Antibody substitutions against a Leadbetterella byssophila protein

The target is a Leadbetterella byssophila protein annotated as a viral A-type inclusion protein, or possibly one domain of it: MKFLVWALSAFLFLSCASSNSETEELYNALVKGHDEVMPKSMAISSIRESMMKAVENAPEEKKNQALDISTRLLKAEDKMNTWMVEFGDAINGKEEDKLASYKKLHEEITQLKEDTETAIADAKALTAEFQ

The starting binder is an antibody Fv: VH: EVQLQESGPSLVKPSQTLSLTCSVTGDSITSQHWSWIRKFPGNKLEYMGYITNDGDTLYHPSLKSRISITRDTSKNQHYLQLSSVTTEDTATYYCANFQGDYWGEGTLVTVSA VL: DIVLTQSPATLSVTPGDSVSLSCRASQSIYSFLHWYQQKSHESPRLLIKYASSRVSGIPSRFSGSGSGTDFTLSINSVETEDFGMYFCQQIYNFPLTFGGGTKLEIK

Predicted complex (target, then binder):
Amino acid sequence: MKFLVWALSAFLFLSCASSNSETEELYNALVKGHDEVMPKSMAISSIRESMMKAVENAPEEKKNQALDISTRLLKAEDKMNTWMVEFGDAINGKEEDKLASYKKLHEEITQLKEDTETAIADAKALTAEFQ
Amino acid sequence: EVQLQESGPSLVKPSQTLSLTCSVTGDSITSQHWSWIRKFPGNKLEYMGYITNDGDTLYHPSLKSRISITRDTSKNQHYLQLSSVTTEDTATYYCANFQGDYWGEGTLVTVSA
Amino acid sequence: DIVLTQSPATLSVTPGDSVSLSCRASQSIYSFLHWYQQKSHESPRLLIKYASSRVSGIPSRFSGSGSGTDFTLSINSVETEDFGMYFCQQIYNFPLTFGGGTKLEIK
């Protein structure tokens, strides 16, 4: 009984300390995620335009492929804009809310990085077919 | 530690192309995004543009017709070219990483007849 | 383009004074603002990221605050090595832009 009570108390303190350290680690990961993805996201308009021009006279199948990639590029760009607003707001939010907000934002930027990079790579590959 | 160094001519004649090299040591240029920034007489800073780790570029709209940022990954260098220069392009030119943690020493380029 | 207006243009102080430098954006940039220091004959040095996050190695006398359109860099007890130019930069939207700077000089 005494050992179990002490073990529970130690677990609670470790959890609190881990929470504060985890919040700082998540913040640093969010900063890194923003700095990695934002310059790529800002280049999307140019990349999409080049792809759509490259397929202008391509077979219909390739034009349909370009439209699909274009939709993915536009969605990724919109998600990045939304994510940036949410990150900016979370930095100024209540301290008690930051861990949960940063966890959500971290999951989002991780997926957004992959979606952005994949859509860009697909656009470049399709563009290269017609150059 | 990451270090950046600009190099190139310090004097360029009007209508010529300004060409600068940024040499990067301590990291691969494919691991980060890289910026060119210039500082005019009177302490005005202008963000000229960047190149992503994948080689994509974005340029300040006022420079779009005259600017080119390129790279050579085998030399771990990136380059700025600014064509059709005028005396208004006289400035100190810096390369930096996109995050702004690392800057070159800067190089003064004077555009004069 | 997002315009950043820094004030005052020049701030004359004695070492030991505490000061505040203002940066105002022409539209909301949320927290996407950085602060740089540039001393004579040196390259810019990043002090504060994302309005309030002090960069590793920057003395604790530097702090940043604000969000939206109004931002402040505070220097608590200015030291002699702090004199020079201070610039804000927005990283919310392209083109990325700098403020006109504040010169911190010895009285």

The site is helical, and includes the target's stretch from Y27 to I47, its M84 to N92 segment and K124. Binder residues are marked HC (heavy chain) or LC (light chain), each numbered sequentially; unmarked residues are the target's. All structures and binding effects are computed, not measured, and could be mistaken. Each candidate modifies the incumbent, the best design so far, which stays unless replaced.

HC N53 hydrogen-bonds to K40, and HC Q99 rests against D35. Might the HC N53->P, HC Q99->I candidate be expected to bind more poorly?

Result: Yes, far poorer binding is expected. No reliable pose emerges. Proline may distort its loop and isoleucine may suit an acidic neighbor badly, but their effects cannot be separated.

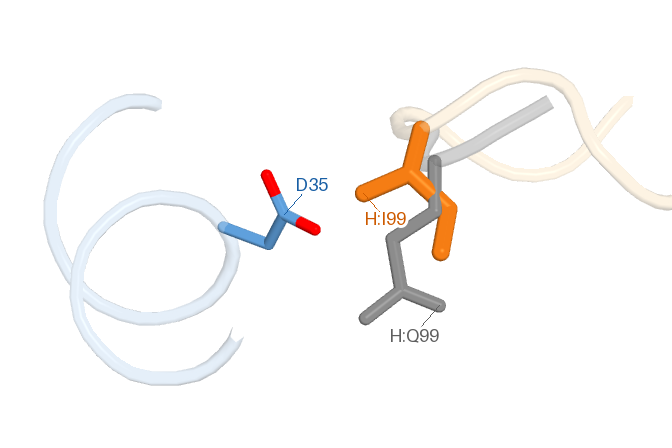
HC Q99->I near D35, with the old side chain gray, the new one orange and the target blue. In every panel, a dashed line is a polar contact in that particular model; a bond that most other predictions lack is treated as absent in the text.

LC S53, in CDR-L2, touches and hydrogen-bonds to Y27. Relative to the incumbent, is LC S53->Q a tighter or a looser binder?

Result: Predicted tighter, and it becomes the incumbent. Glutamine makes the same contacts, while LC K49 loses its salt bridge to D35, so the contacts leave the gain unexplained.

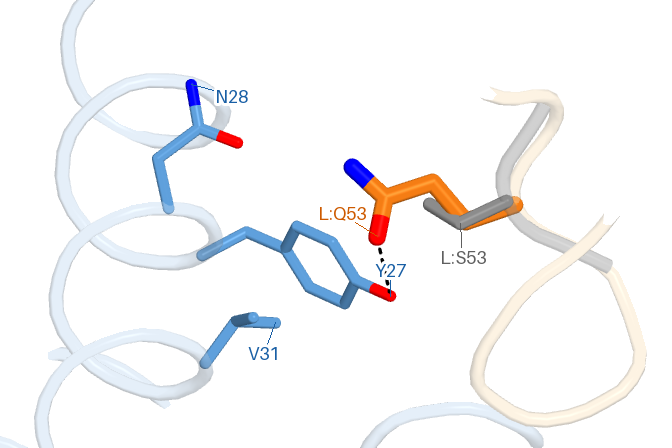
LC S53->Q beside Y27, N28 and V31.

LC F32, in CDR-L1, lies against H34, M84 and F87. Is LC F32->I an upgrade?

Result: No, a large predicted downgrade. Isoleucine reaches only M84. Leaving H34 and F87 uncovered probably costs more than is recovered by the returning LC K49 salt bridge and a new LC L96 contact with M42.

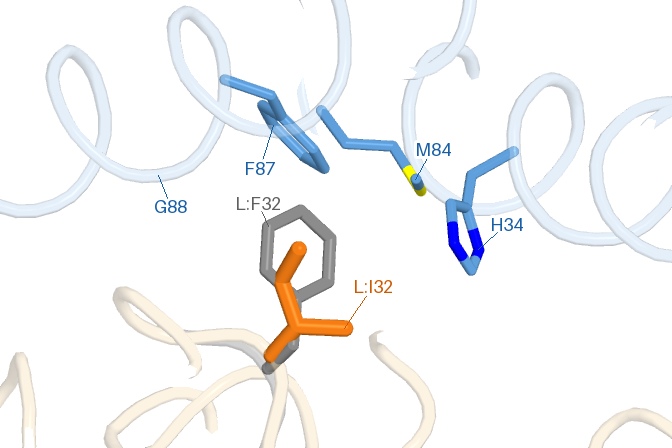
LC F32->I with H34, M84 and F87.

LC Y30 touches V85. LC Y50 covers V31, H34, F87 and I91 and hydrogen-bonds to H34 and D35. Can I order LC Y30->D with LC Y50->R without worrying about losing binding?

Result: No, predicted binding drops. Arginine pairs with D35 but keeps only V31 among the ring's packing partners, and aspartate lands near the like-charged D89. Either could hurt.

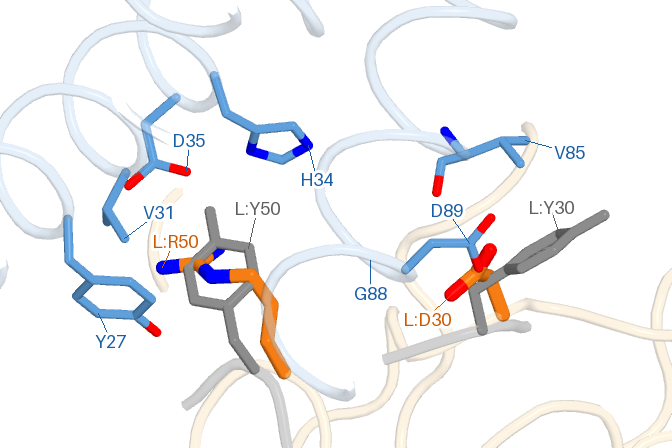
LC Y50->R and LC Y30->D with V31, D35, V85 and D89.

HC H33 bonds to the backbone of D35 and E36 and touches E36, P39 and K40; LC Q53 bonds to Y27. Might HC H33->Q with LC Q53->S be expected to bind more poorly?

Result: Yes, a steep drop is expected. Glutamine keeps only the D35 bond and P39 contact, and serine touches Y27 without bonding. Losing histidine's ring probably matters, but an earlier gain is also undone.

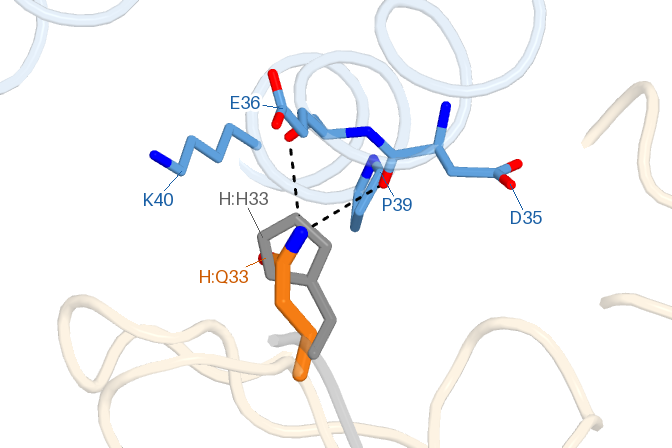
HC H33->Q with D35, E36, P39 and K40.

HC L58 touches M42, and HC F98, in CDR-H3, sits on M38 and P39. Does HC L58->A with HC F98->W bind more tightly or loosely than the incumbent?

Result: More tightly, by prediction, and both substitutions carry forward. Alanine only grazes the target, while tryptophan spans H34, D35, M38, P39 and M42. HC Y50 also reaches M42. The broader ring plausibly helps, though neither substitution is tested alone.

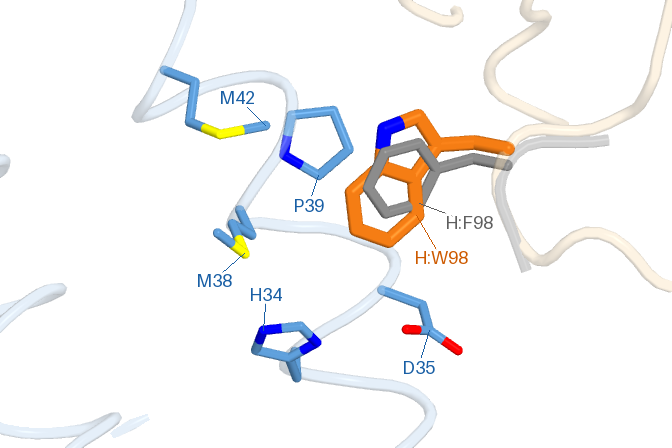
HC F98->W with H34, D35, M38, P39 and M42.

HC H33 now bonds to the E36 backbone and lies against P39 and K40. Is HC H33->R an upgrade?

Result: No, a predicted downgrade. The antibody adopts a different pose, with arginine forming a salt bridge to D68 and a hydrogen bond to T71. The original site seems to suit a compact ring better than a long, flexible side chain.

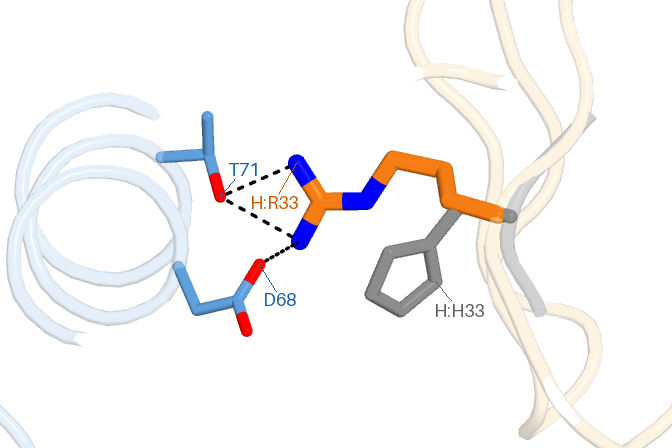
HC H33->R with D68 and T71, the old binder laid onto the new pose.

HC Y50 bonds to the backbone of P39 and A43 and touches P39 and M42; LC F32 meets H34, M84 and F87. Can I order HC Y50->T with LC F32->L and expect to keep binding?

Result: No, binding likely drops. Threonine scarcely reaches the target, and leucine keeps only M84. Both smaller side chains plausibly leave gaps.

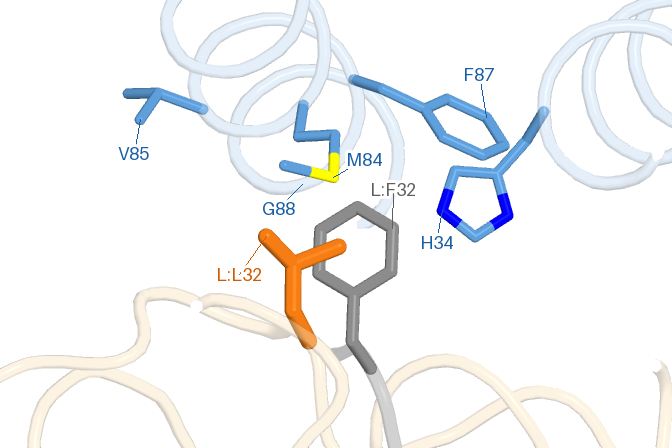
LC F32->L with H34, M84 and F87.

HC D56 touches I47 and forms a salt bridge with K124, while LC I91 merely brushes H34, M38 and M84. Might HC D56->Y with LC I91->Y be expected to bind more poorly?

Result: Yes, much poorer binding is expected. HC Y56 adds I120 and LC Y91 meets H34, but the salt bridge goes, and HC Y50 and HC W98 lose M42. Lost charge pairing, crowding or both may be responsible.

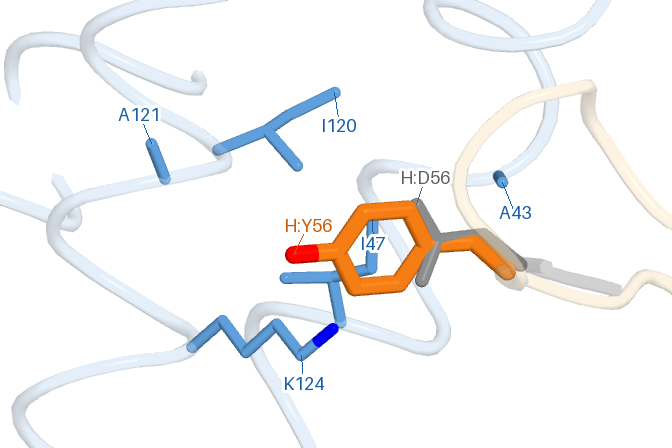
HC D56->Y with I47, I120 and K124.

HC N53 bonds to K40, and LC Y50 engages V31, H34 and D35. Relative to the incumbent, is HC N53->G with LC Y50->D tighter or looser?

Result: Predicted far looser, with no dependable pose. Glycine cannot make the side-chain bond, and aspartate would put negative charge near D35, though the blame cannot be apportioned.

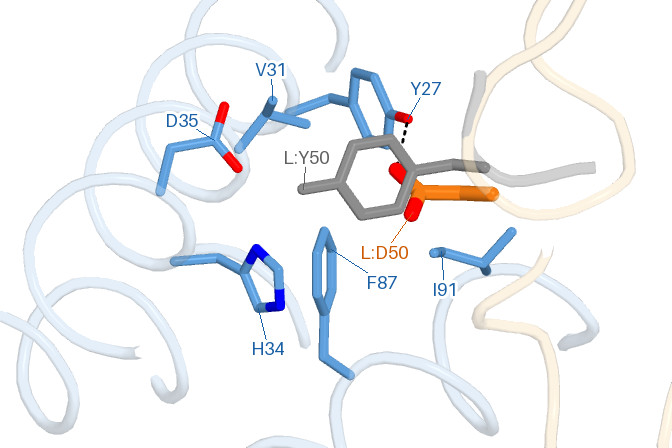
LC Y50->D with V31, H34 and D35.

HC D54 forms a salt bridge with K40 and a backbone bond to K124; HC T57 skims A43 and S46. Is HC D54->Q with HC T57->W an upgrade?

Result: No, the prediction is a downgrade. Glutamine still bonds to both lysines, and HC W57 gains a backbone bond to S46. Neutralizing K40's partner may be the cost, although tryptophan's bulk could contribute.

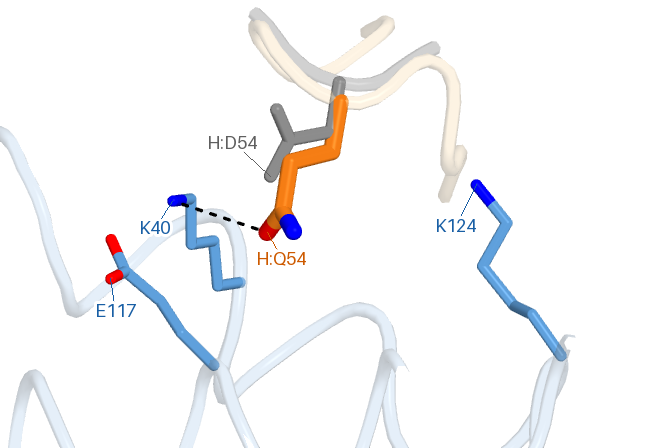
HC D54->Q with K40, E117 and K124.

LC I91, in CDR-L3, makes only glancing contact with H34, M38 and M84. Can I order LC I91->R without worrying about binding?

Result: No, predicted binding falls sharply. Arginine finds no firm partner, and HC Y50 and HC W98 lose M42, as they did in the LC Y91 candidate. This position probably has little room for bulk, and nearby methionines offer nothing to a charge.

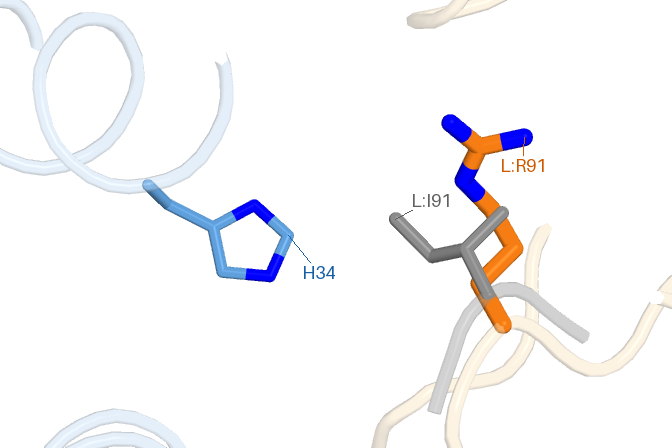
LC I91->R near H34.

HC Y50 lies on P39 and M42 and bonds to the target's backbone. Might HC Y50->F be expected to bind more poorly?

Result: No; binding should be similar, and the incumbent stays. Phenylalanine keeps both packing contacts without the hydrogen bonds, though HC W98 loses M42. The ring seems to matter more than the hydroxyl.

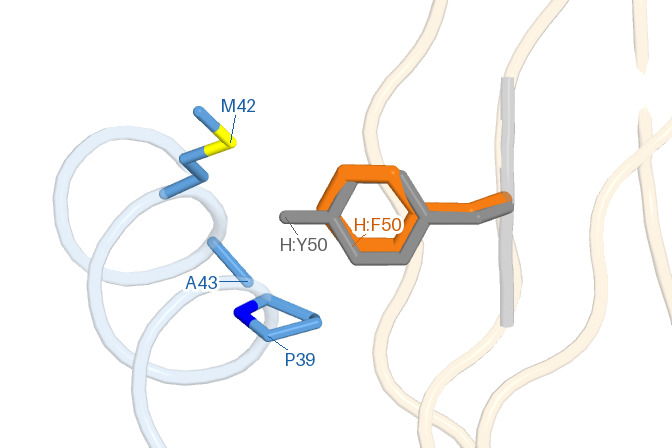
HC Y50->F with P39, M42 and A43.

LC S31 touches the target's I91 and bonds to N92; LC Y50 engages V31, H34 and D35. Is LC S31->G with LC Y50->Q a tighter or a looser binder?

Result: Looser, as modelled. Glycine makes no lasting contact, and glutamine only brushes Y27, V31 and H34. A new bond from LC Q53 to N28 apparently cannot offset these losses.

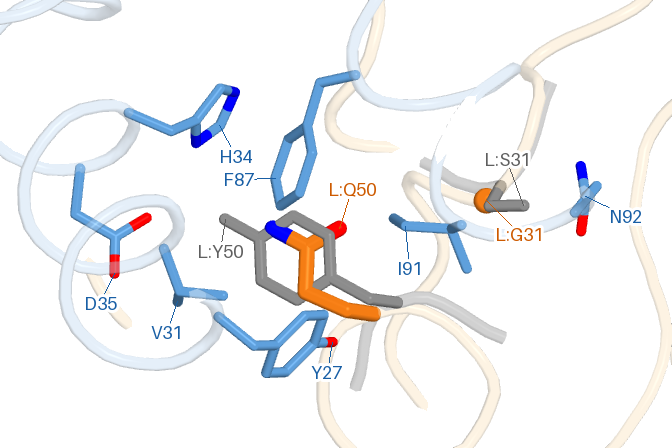
LC Y50->Q and LC S31->G with V31, H34, I91 and N92.

LC S31, by I91 and N92, adjoins LC F32, which covers H34, M84 and F87. Is LC S31->Y with LC F32->S an upgrade?

Result: No, more of a predicted sidegrade, and it is not kept. Serine nearly loses touch, while tyrosine settles on G88 and N92. Given the earlier drops without LC F32, the neighboring new ring may be compensating.

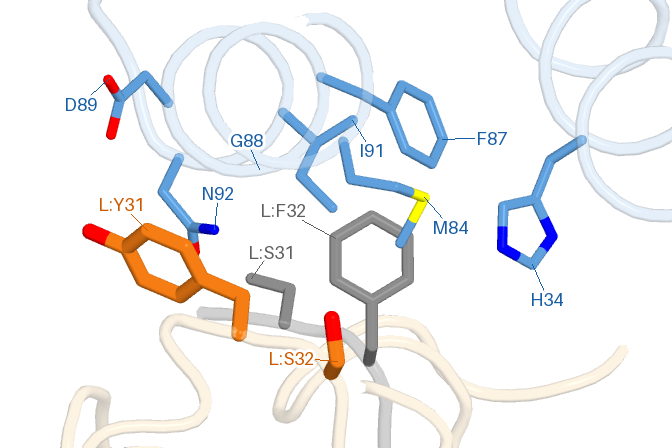
LC S31->Y and LC F32->S with M84, F87, G88 and N92.

LC S31 meets I91 and N92, and LC Y92 touches M84. Can I order LC S31->L with LC Y92->F without worrying about losing binding?

Result: Yes, binding should improve, and this becomes the incumbent. Leucine lies on F87 and I91, phenylalanine keeps M84, and LC S67 takes over bonding to N92. Better coverage of a hydrophobic patch is plausible, though the credit cannot be divided.

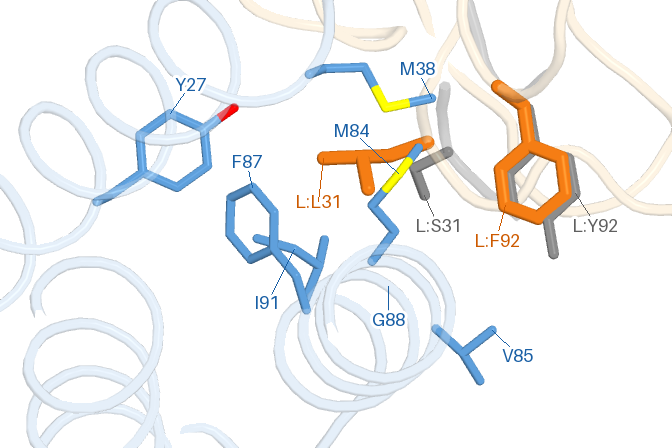
LC S31->L and LC Y92->F with M84, F87 and I91.

HC D54 links to K40 and K124, and LC Y50 to V31, H34 and D35. Might HC D54->Y with LC Y50->R be expected to bind more poorly?

Result: Yes, far poorer binding is expected. HC Y54 touches K40 and E117 without a salt bridge, arginine keeps only V31, and HC N53 loses its K40 bond. Polar anchors weaken on both chains, which probably explains the drop.

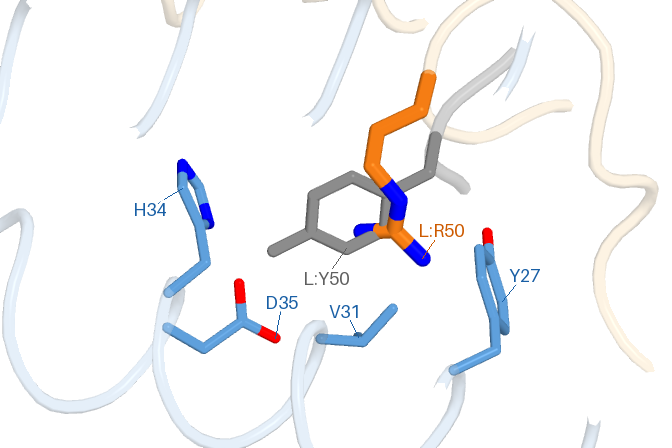
LC Y50->R with V31, H34 and D35.

The best design carries HC L58->A, HC F98->W, LC S31->L, LC S53->Q and LC Y92->F, and is predicted to bind far better than the start, with a confidently modelled interface: VH: EVQLQESGPSLVKPSQTLSLTCSVTGDSITSQHWSWIRKFPGNKLEYMGYITNDGDTAYHPSLKSRISITRDTSKNQHYLQLSSVTTEDTATYYCANWQGDYWGEGTLVTVSA VL: DIVLTQSPATLSVTPGDSVSLSCRASQSIYLFLHWYQQKSHESPRLLIKYASQRVSGIPSRFSGSGSGTDFTLSINSVETEDFGMYFCQQIFNFPLTFGGGTKLEIK

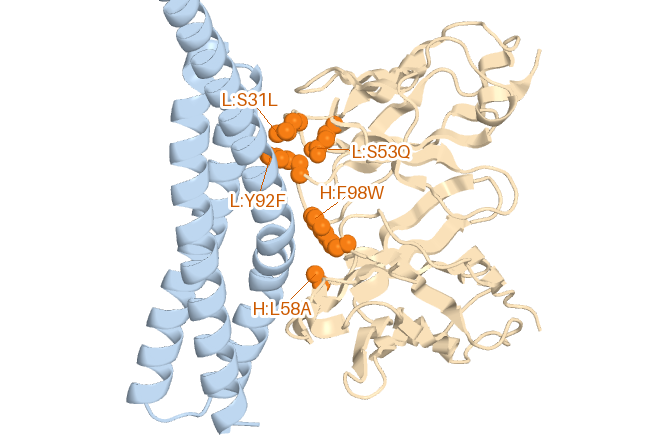
The final complex, target pale blue and binder pale orange, with changed side chains as orange spheres.

What does this target want? The predictions favor rings along its D35 to M42 stretch: histidine at HC 33, tyrosine or phenylalanine at HC 50, and tryptophan at HC 98, accompanied by alanine at HC 58. They favor HC D54 and HC D56 opposite K40 and K124, with HC N53 also bonding to K40. On the light chain they favor tyrosine at 50 for H34 and D35, glutamine at 53 for Y27, and LC L31, LC F32 and LC F92 over the M84, F87 and I91 patch.

They disfavor arginine at HC 33 or LC 91, and shrinking LC F32 without compensation. Candidates that replace LC Y50, remove a lysine's polar partner or put an acid near D35 or D89 also fare worse, although that evidence comes from paired substitutions.